The target was a bacterial phosphoglycolate phosphatase.

Target sequence: MYKNVIFDLDGTLLNTLEDLAAAVNWVCAQHGWPAHRVEEYKYFVGNGAPKLLERVVPPEVEITEELRRVTLEEFTERYNAHKEDKTTAYPGMPKAVRQLREAGLTLAVLSNKPHDAAFPVVERYYPGVFHAVQGALPGVPVKPDPTLLHRLMGELGAAADDTLFVGDSSVDIRTAKNGGLTSCGVLWGFRTRRELEEEGADFIAETARELVELILA

Starting binder sequence: DLYVRKLEELMREFNRAYEELGSASDEEYEKMLALYRRYREKLEENPEKGDEFIREFRRELREVVRAAR

All structures and effects of replacements described here were inferred from computed models, and none was measured.

## Mutant 1: E19N

E19, in the binder's first helix, only grazed target H131. Its replacement was predicted to be unfavorable for binding. N19 made the same marginal contact, so the interface offered no explanation, although asparagine's poor fit in helices may have mattered.

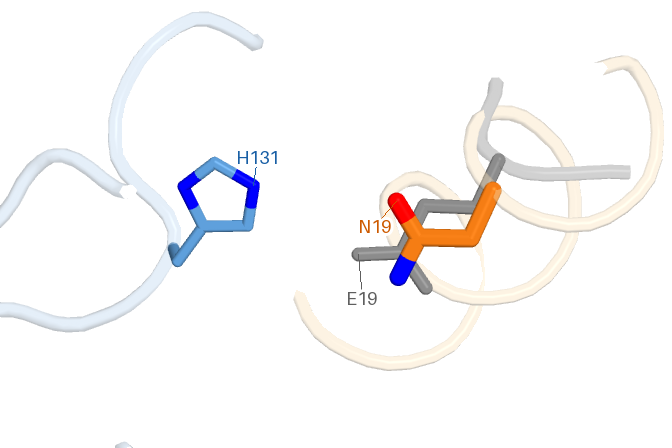
E19N beside target H131, with the old side chain gray, the new one orange and target residues blue. These views use one predicted model apiece and draw its polar contacts as dashes; the discussion ignores those that don't recur across predictions.

## Mutant 2: F14K

F14, also in the first helix, lay against target G128. The mutant's predicted affinity was lower than the parent's. K14 hydrogen-bonded to the G128 backbone but brought a positive charge near target R101, and binder N15 lost its bond to the target backbone. Repulsion and the loss of an aromatic surface probably outweighed the new bond.

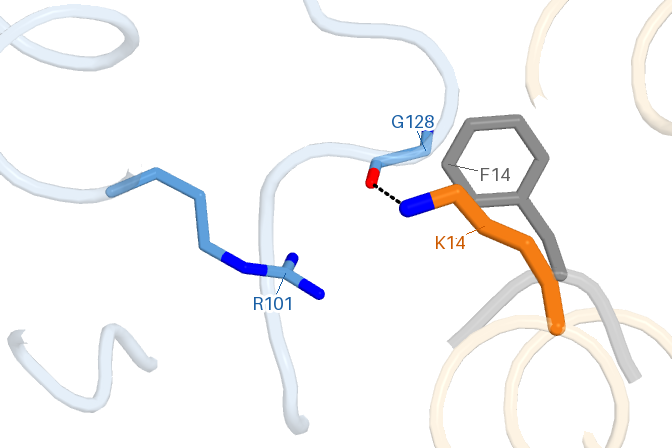
F14K with target R101 and G128.

## Mutant 3: V4A, Y18F, R40E

In the first helix, V4 rested on target D116 and P120, and Y18 on R101. In the second, R40 lay against target R124 and hydrogen-bonded to the E123 backbone. The mutant was predicted to underperform the parent by far. No reliable complex emerged. Lost bulk at position 4 or a negative charge near target E123 might have contributed, but no replacement could be singled out.

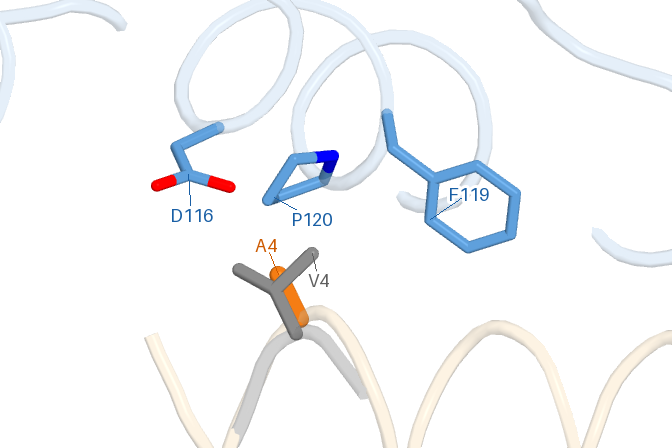
V4A with target D116, F119 and P120.

## Mutant 4: F14W, N15W, Y29H

Binder F14 covered target G128, N15 hydrogen-bonded to R101 and the F130 backbone, and Y29, in the second helix, leaned on R98. The combination was predicted to be strongly unfavorable. W14 still met G128, and W15 spread over R101 and V129 through H131, keeping only the backbone bond. H29 made no lasting contact, binder Y18 left R101, and binder D26 lost its salt bridge to R98. The added bulk may have displaced this end of the binder.

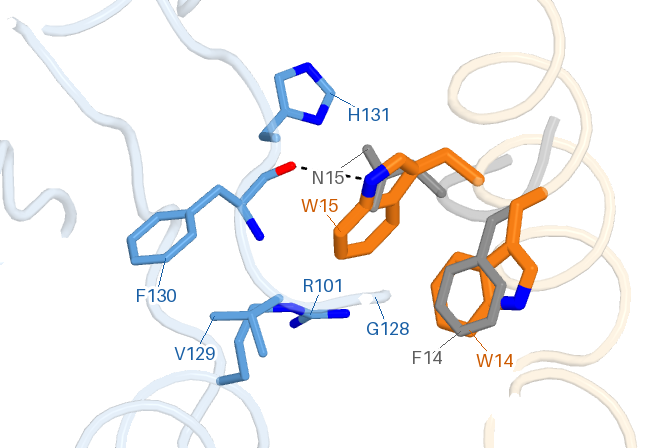
N15W and F14W with target R101, G128, V129, F130 and H131.

## Mutant 5: D1K, Y18W, E19Q

The binder's terminal D1 sat near the like-charged target D116, Y18 rested on R101, and E19 brushed H131. Predicted affinity fell below the parent's. K1 scarcely reached D116, W18 contacted R101 and E102, and Q19 had no stable partner. Neither removing a repulsion nor enlarging a ring produced a net gain, and the cause of the loss was unclear.

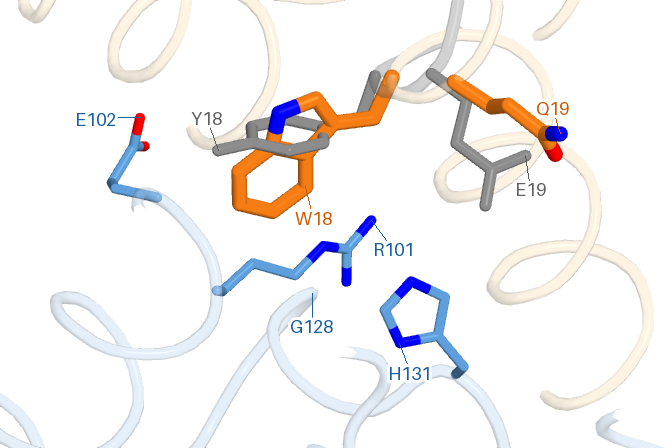
Y18W and E19Q with target R101, E102, G128 and H131.

## Mutant 6: Y18L

This replacement changed only the tyrosine lying against target R101. The modelled binder underperformed the parent. L18 merely skimmed R101 and G128, suggesting that the shorter side chain could not match a flat ring's contact with the arginine.

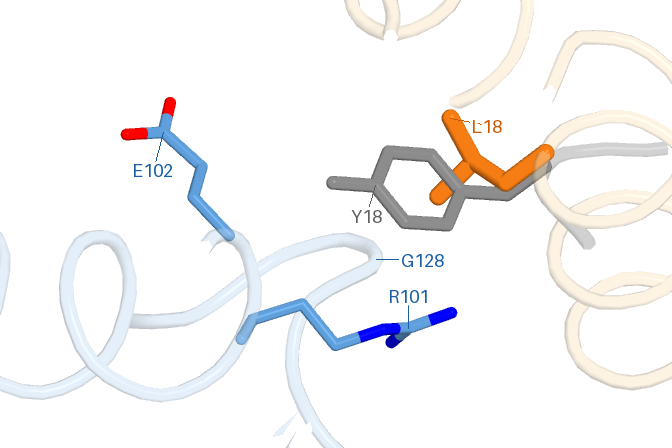
Y18L with target R101, E102 and G128.

## Mutant 7: R40M

Binder R40 hydrogen-bonded to the backbone of target E123 while pressing against the like-charged R124. The replacement was predicted to be strongly favorable, and the mutant became the parent. M40 rested on E123, binder E44 formed a salt bridge with R124, and binder Y36 reached G128. Removing the repulsion while keeping a long side chain was apparently worth more than the lost hydrogen bond.

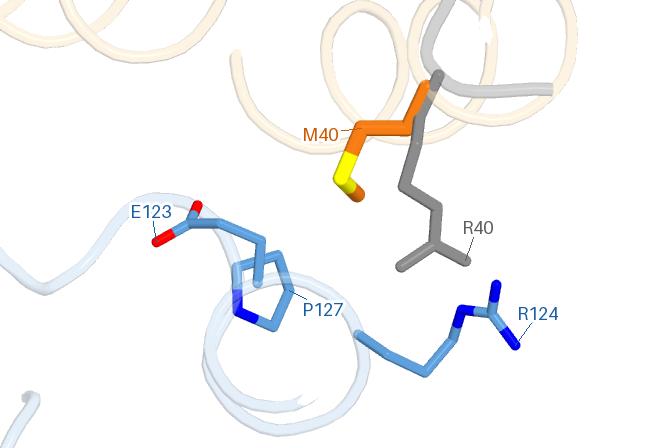
R40M with target E123, R124 and P127.

## Mutant 8: D1Q, L7Q, M40Q

Binder D1 lay near target D116, first-helix L7 spanned F119, P120 and E123, and M40 met E123. Predicted affinity was far lower than the parent's. Q1 hardly touched D116, Q7 retained only F119, and Q40 hydrogen-bonded to the E123 backbone. Exchanging nonpolar packing for amides probably hurt, though the replacements' effects could not be separated.

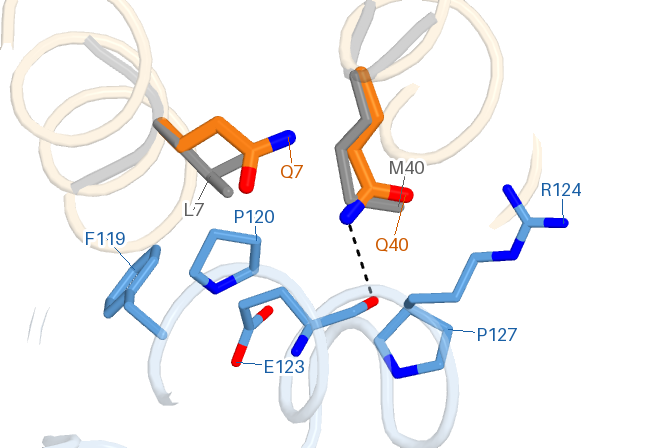
L7Q and M40Q with target F119, P120, E123, R124 and P127.

## Mutant 9: M11D, Y29F, E44D

M11, in the first helix, lay across target F119, E123 and H131. Binder Y29 contacted R98, and E44 paired with R124. The mutant was predicted to perform far worse than the parent and could not be docked reliably. One plausible cause was the short, charged D11, which would sit poorly between an aromatic ring and a glutamate.

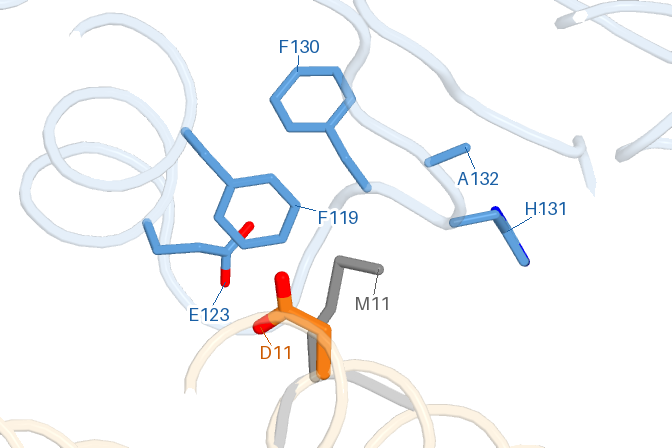
M11D, laid onto the parent's pose, with target F119, E123, F130, H131 and A132.

## Mutant 10: M11H

Here the methionine touching target F119, E123 and H131 was replaced alone. The change had essentially no predicted effect and was not kept. H11 still contacted F119 and E123 and hydrogen-bonded to the F130 backbone. That bond may have offset the lost contact with H131 and reduced packing by binder V4 and L7.

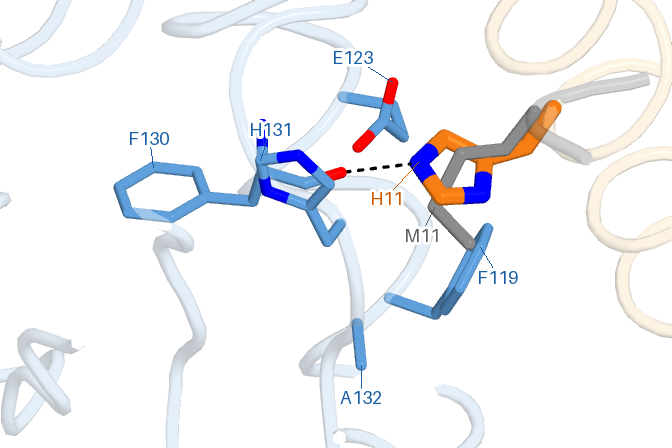
M11H with target F119, E123, F130, H131 and A132.

## Mutant 11: L33I

L33, in the second helix, rested on target P127. Predicted affinity was similar to that of the parent, which was retained. I33 made the same contact, suggesting that the proline accepted either branched hydrocarbon.

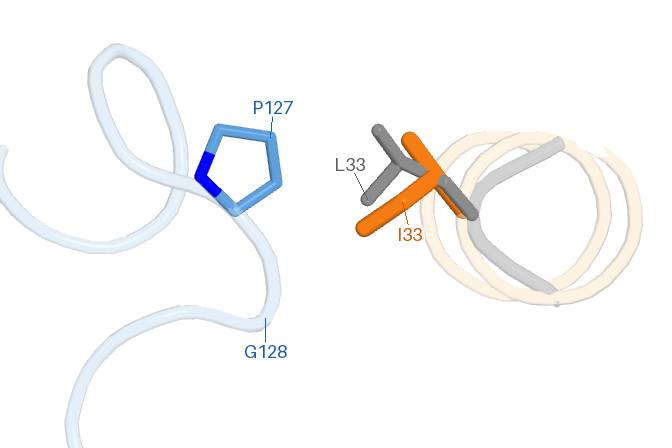
L33I with target P127 and G128.

## Mutant 12: L7E, Y18K, R37L

Binder L7 contacted target F119, P120 and E123, Y18 lay on R101, and second-helix R37 grazed P127. The mutant was predicted to fall far short of the parent, and its placement was uncertain. In the parent's arrangement, E7 would approach E123 and K18 would approach R101, so like charges may have disrupted either site.

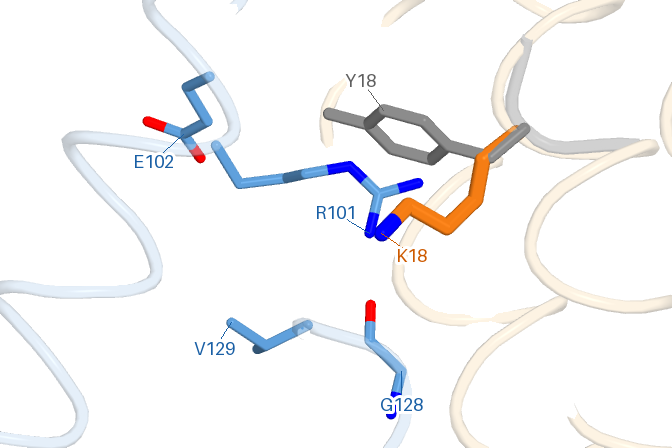
Y18K, laid onto the parent's pose, with target R101, E102, G128 and V129.

## Mutant 13: R12N

R12, in the first helix, had no persistent contact with the target. Its replacement was predicted to be strongly unfavorable, leaving no dependable binding mode. The contacts did not explain this. Asparagine may have weakened the helix carrying much of the interface.

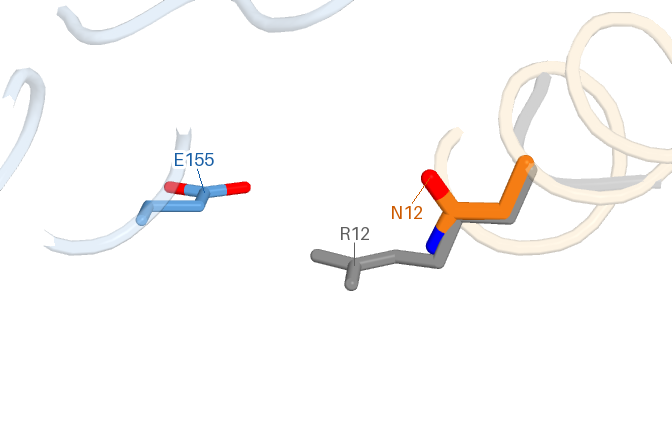
R12N, laid onto the parent's pose, with target E155.

## Mutant 14: Y3F, V4I, M11N

Along the first helix, Y3 touched target P120, V4 touched D116, F119 and P120, and M11 touched F119, E123 and H131. Predicted affinity was far below the parent's, and no trustworthy complex was obtained. N11 was the least conservative replacement and, like D11, may have been too short and polar, but neither was tested alone.

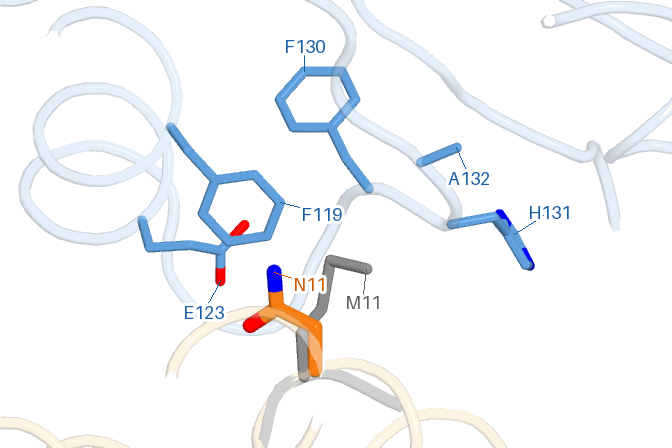
M11N, laid onto the parent's pose, with target F119, E123, F130, H131 and A132.

## Mutant 15: D26Q

D26, in the second helix, formed a salt bridge with target R98 but also lay near the acidic E102. The modelled mutant performed like the parent and was not adopted. Q26 hydrogen-bonded to R98, so giving up the attraction and the repulsion together may have balanced out.

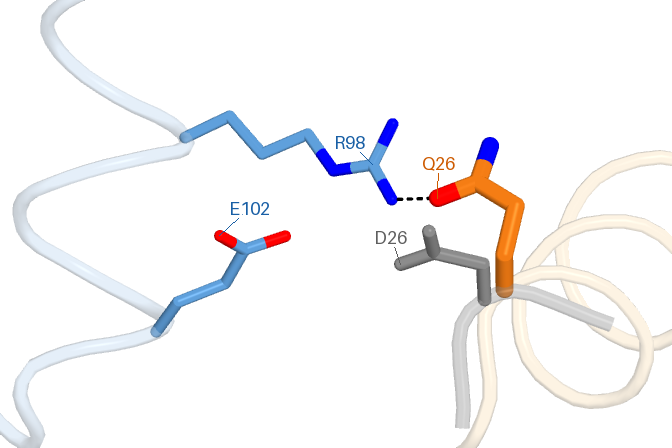
D26Q with target R98 and E102.

## Mutant 16: M11H, N15Q, A24V

Binder M11 lay across target F119, E123 and H131, and N15 hydrogen-bonded to R101 and the F130 backbone. A24, in the loop between the helices, had no regular target contact. The combination was predicted to be favorable and was kept.

H11 contacted F119 and H131 and bonded to the F130 backbone, while the longer Q15 bonded to R101 and the G128 backbone. V24 made no lasting contact, and binder E44 lost its salt bridge. Since M11H alone had been neutral, the gain required at least one of the other replacements. H11 and Q15 may have cooperated in gripping the target loop.

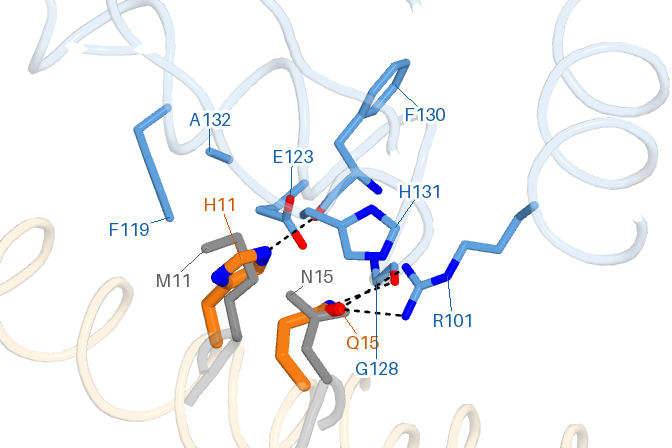
M11H and N15Q with target R101, F119, E123, G128, F130, H131 and A132.

## What the target favors

Mutant 16, carrying M11H, N15Q, A24V and R40M, was the best design, with a confidently modelled interface and far better predicted binding than the starting binder.

Final binder sequence: DLYVRKLEELHREFQRAYEELGSVSDEEYEKMLALYRRYMEKLEENPEKGDEFIREFRRELREVVRAAR

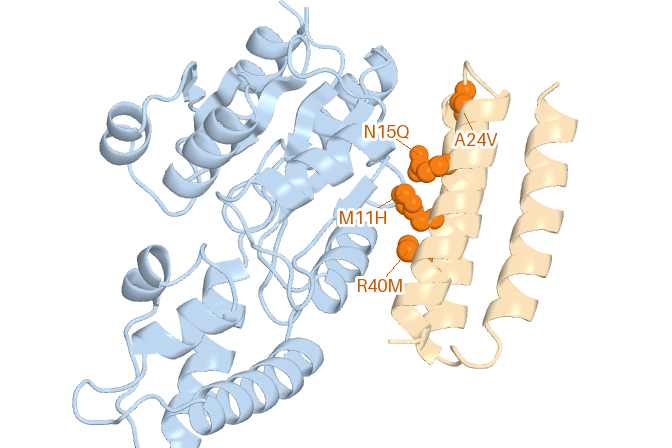
The final complex, with the target pale blue, the binder pale orange and side chains that differ from the start as orange spheres.

The predictions favored nonpolar side chains at binder positions 4 and 7 over target F119 and P120, although these were varied only in combinations. Position 11 accepted methionine or histidine, and histidine there with glutamine at 15 supplied hydrogen bonds to the target's G128–F130 backbone and R101. Phenylalanine at 14 and tyrosine at 18 suited target G128 and R101, and leucine or isoleucine at 33 suited P127. Tyrosines at 29 and 36 met target R98 and E123, while the salt bridge from position 26 appeared dispensable. The clearest gain came from uncharged methionine at 40, beside target E123 and R124.

The predictions argued against positive charges facing target R101 or R124 and against asparagine at binder positions 12 and 19, even though these lay outside the main contacts. More tentatively, they disfavored polar side chains at 7, short polar ones at 11, and paired tryptophans at 14 and 15.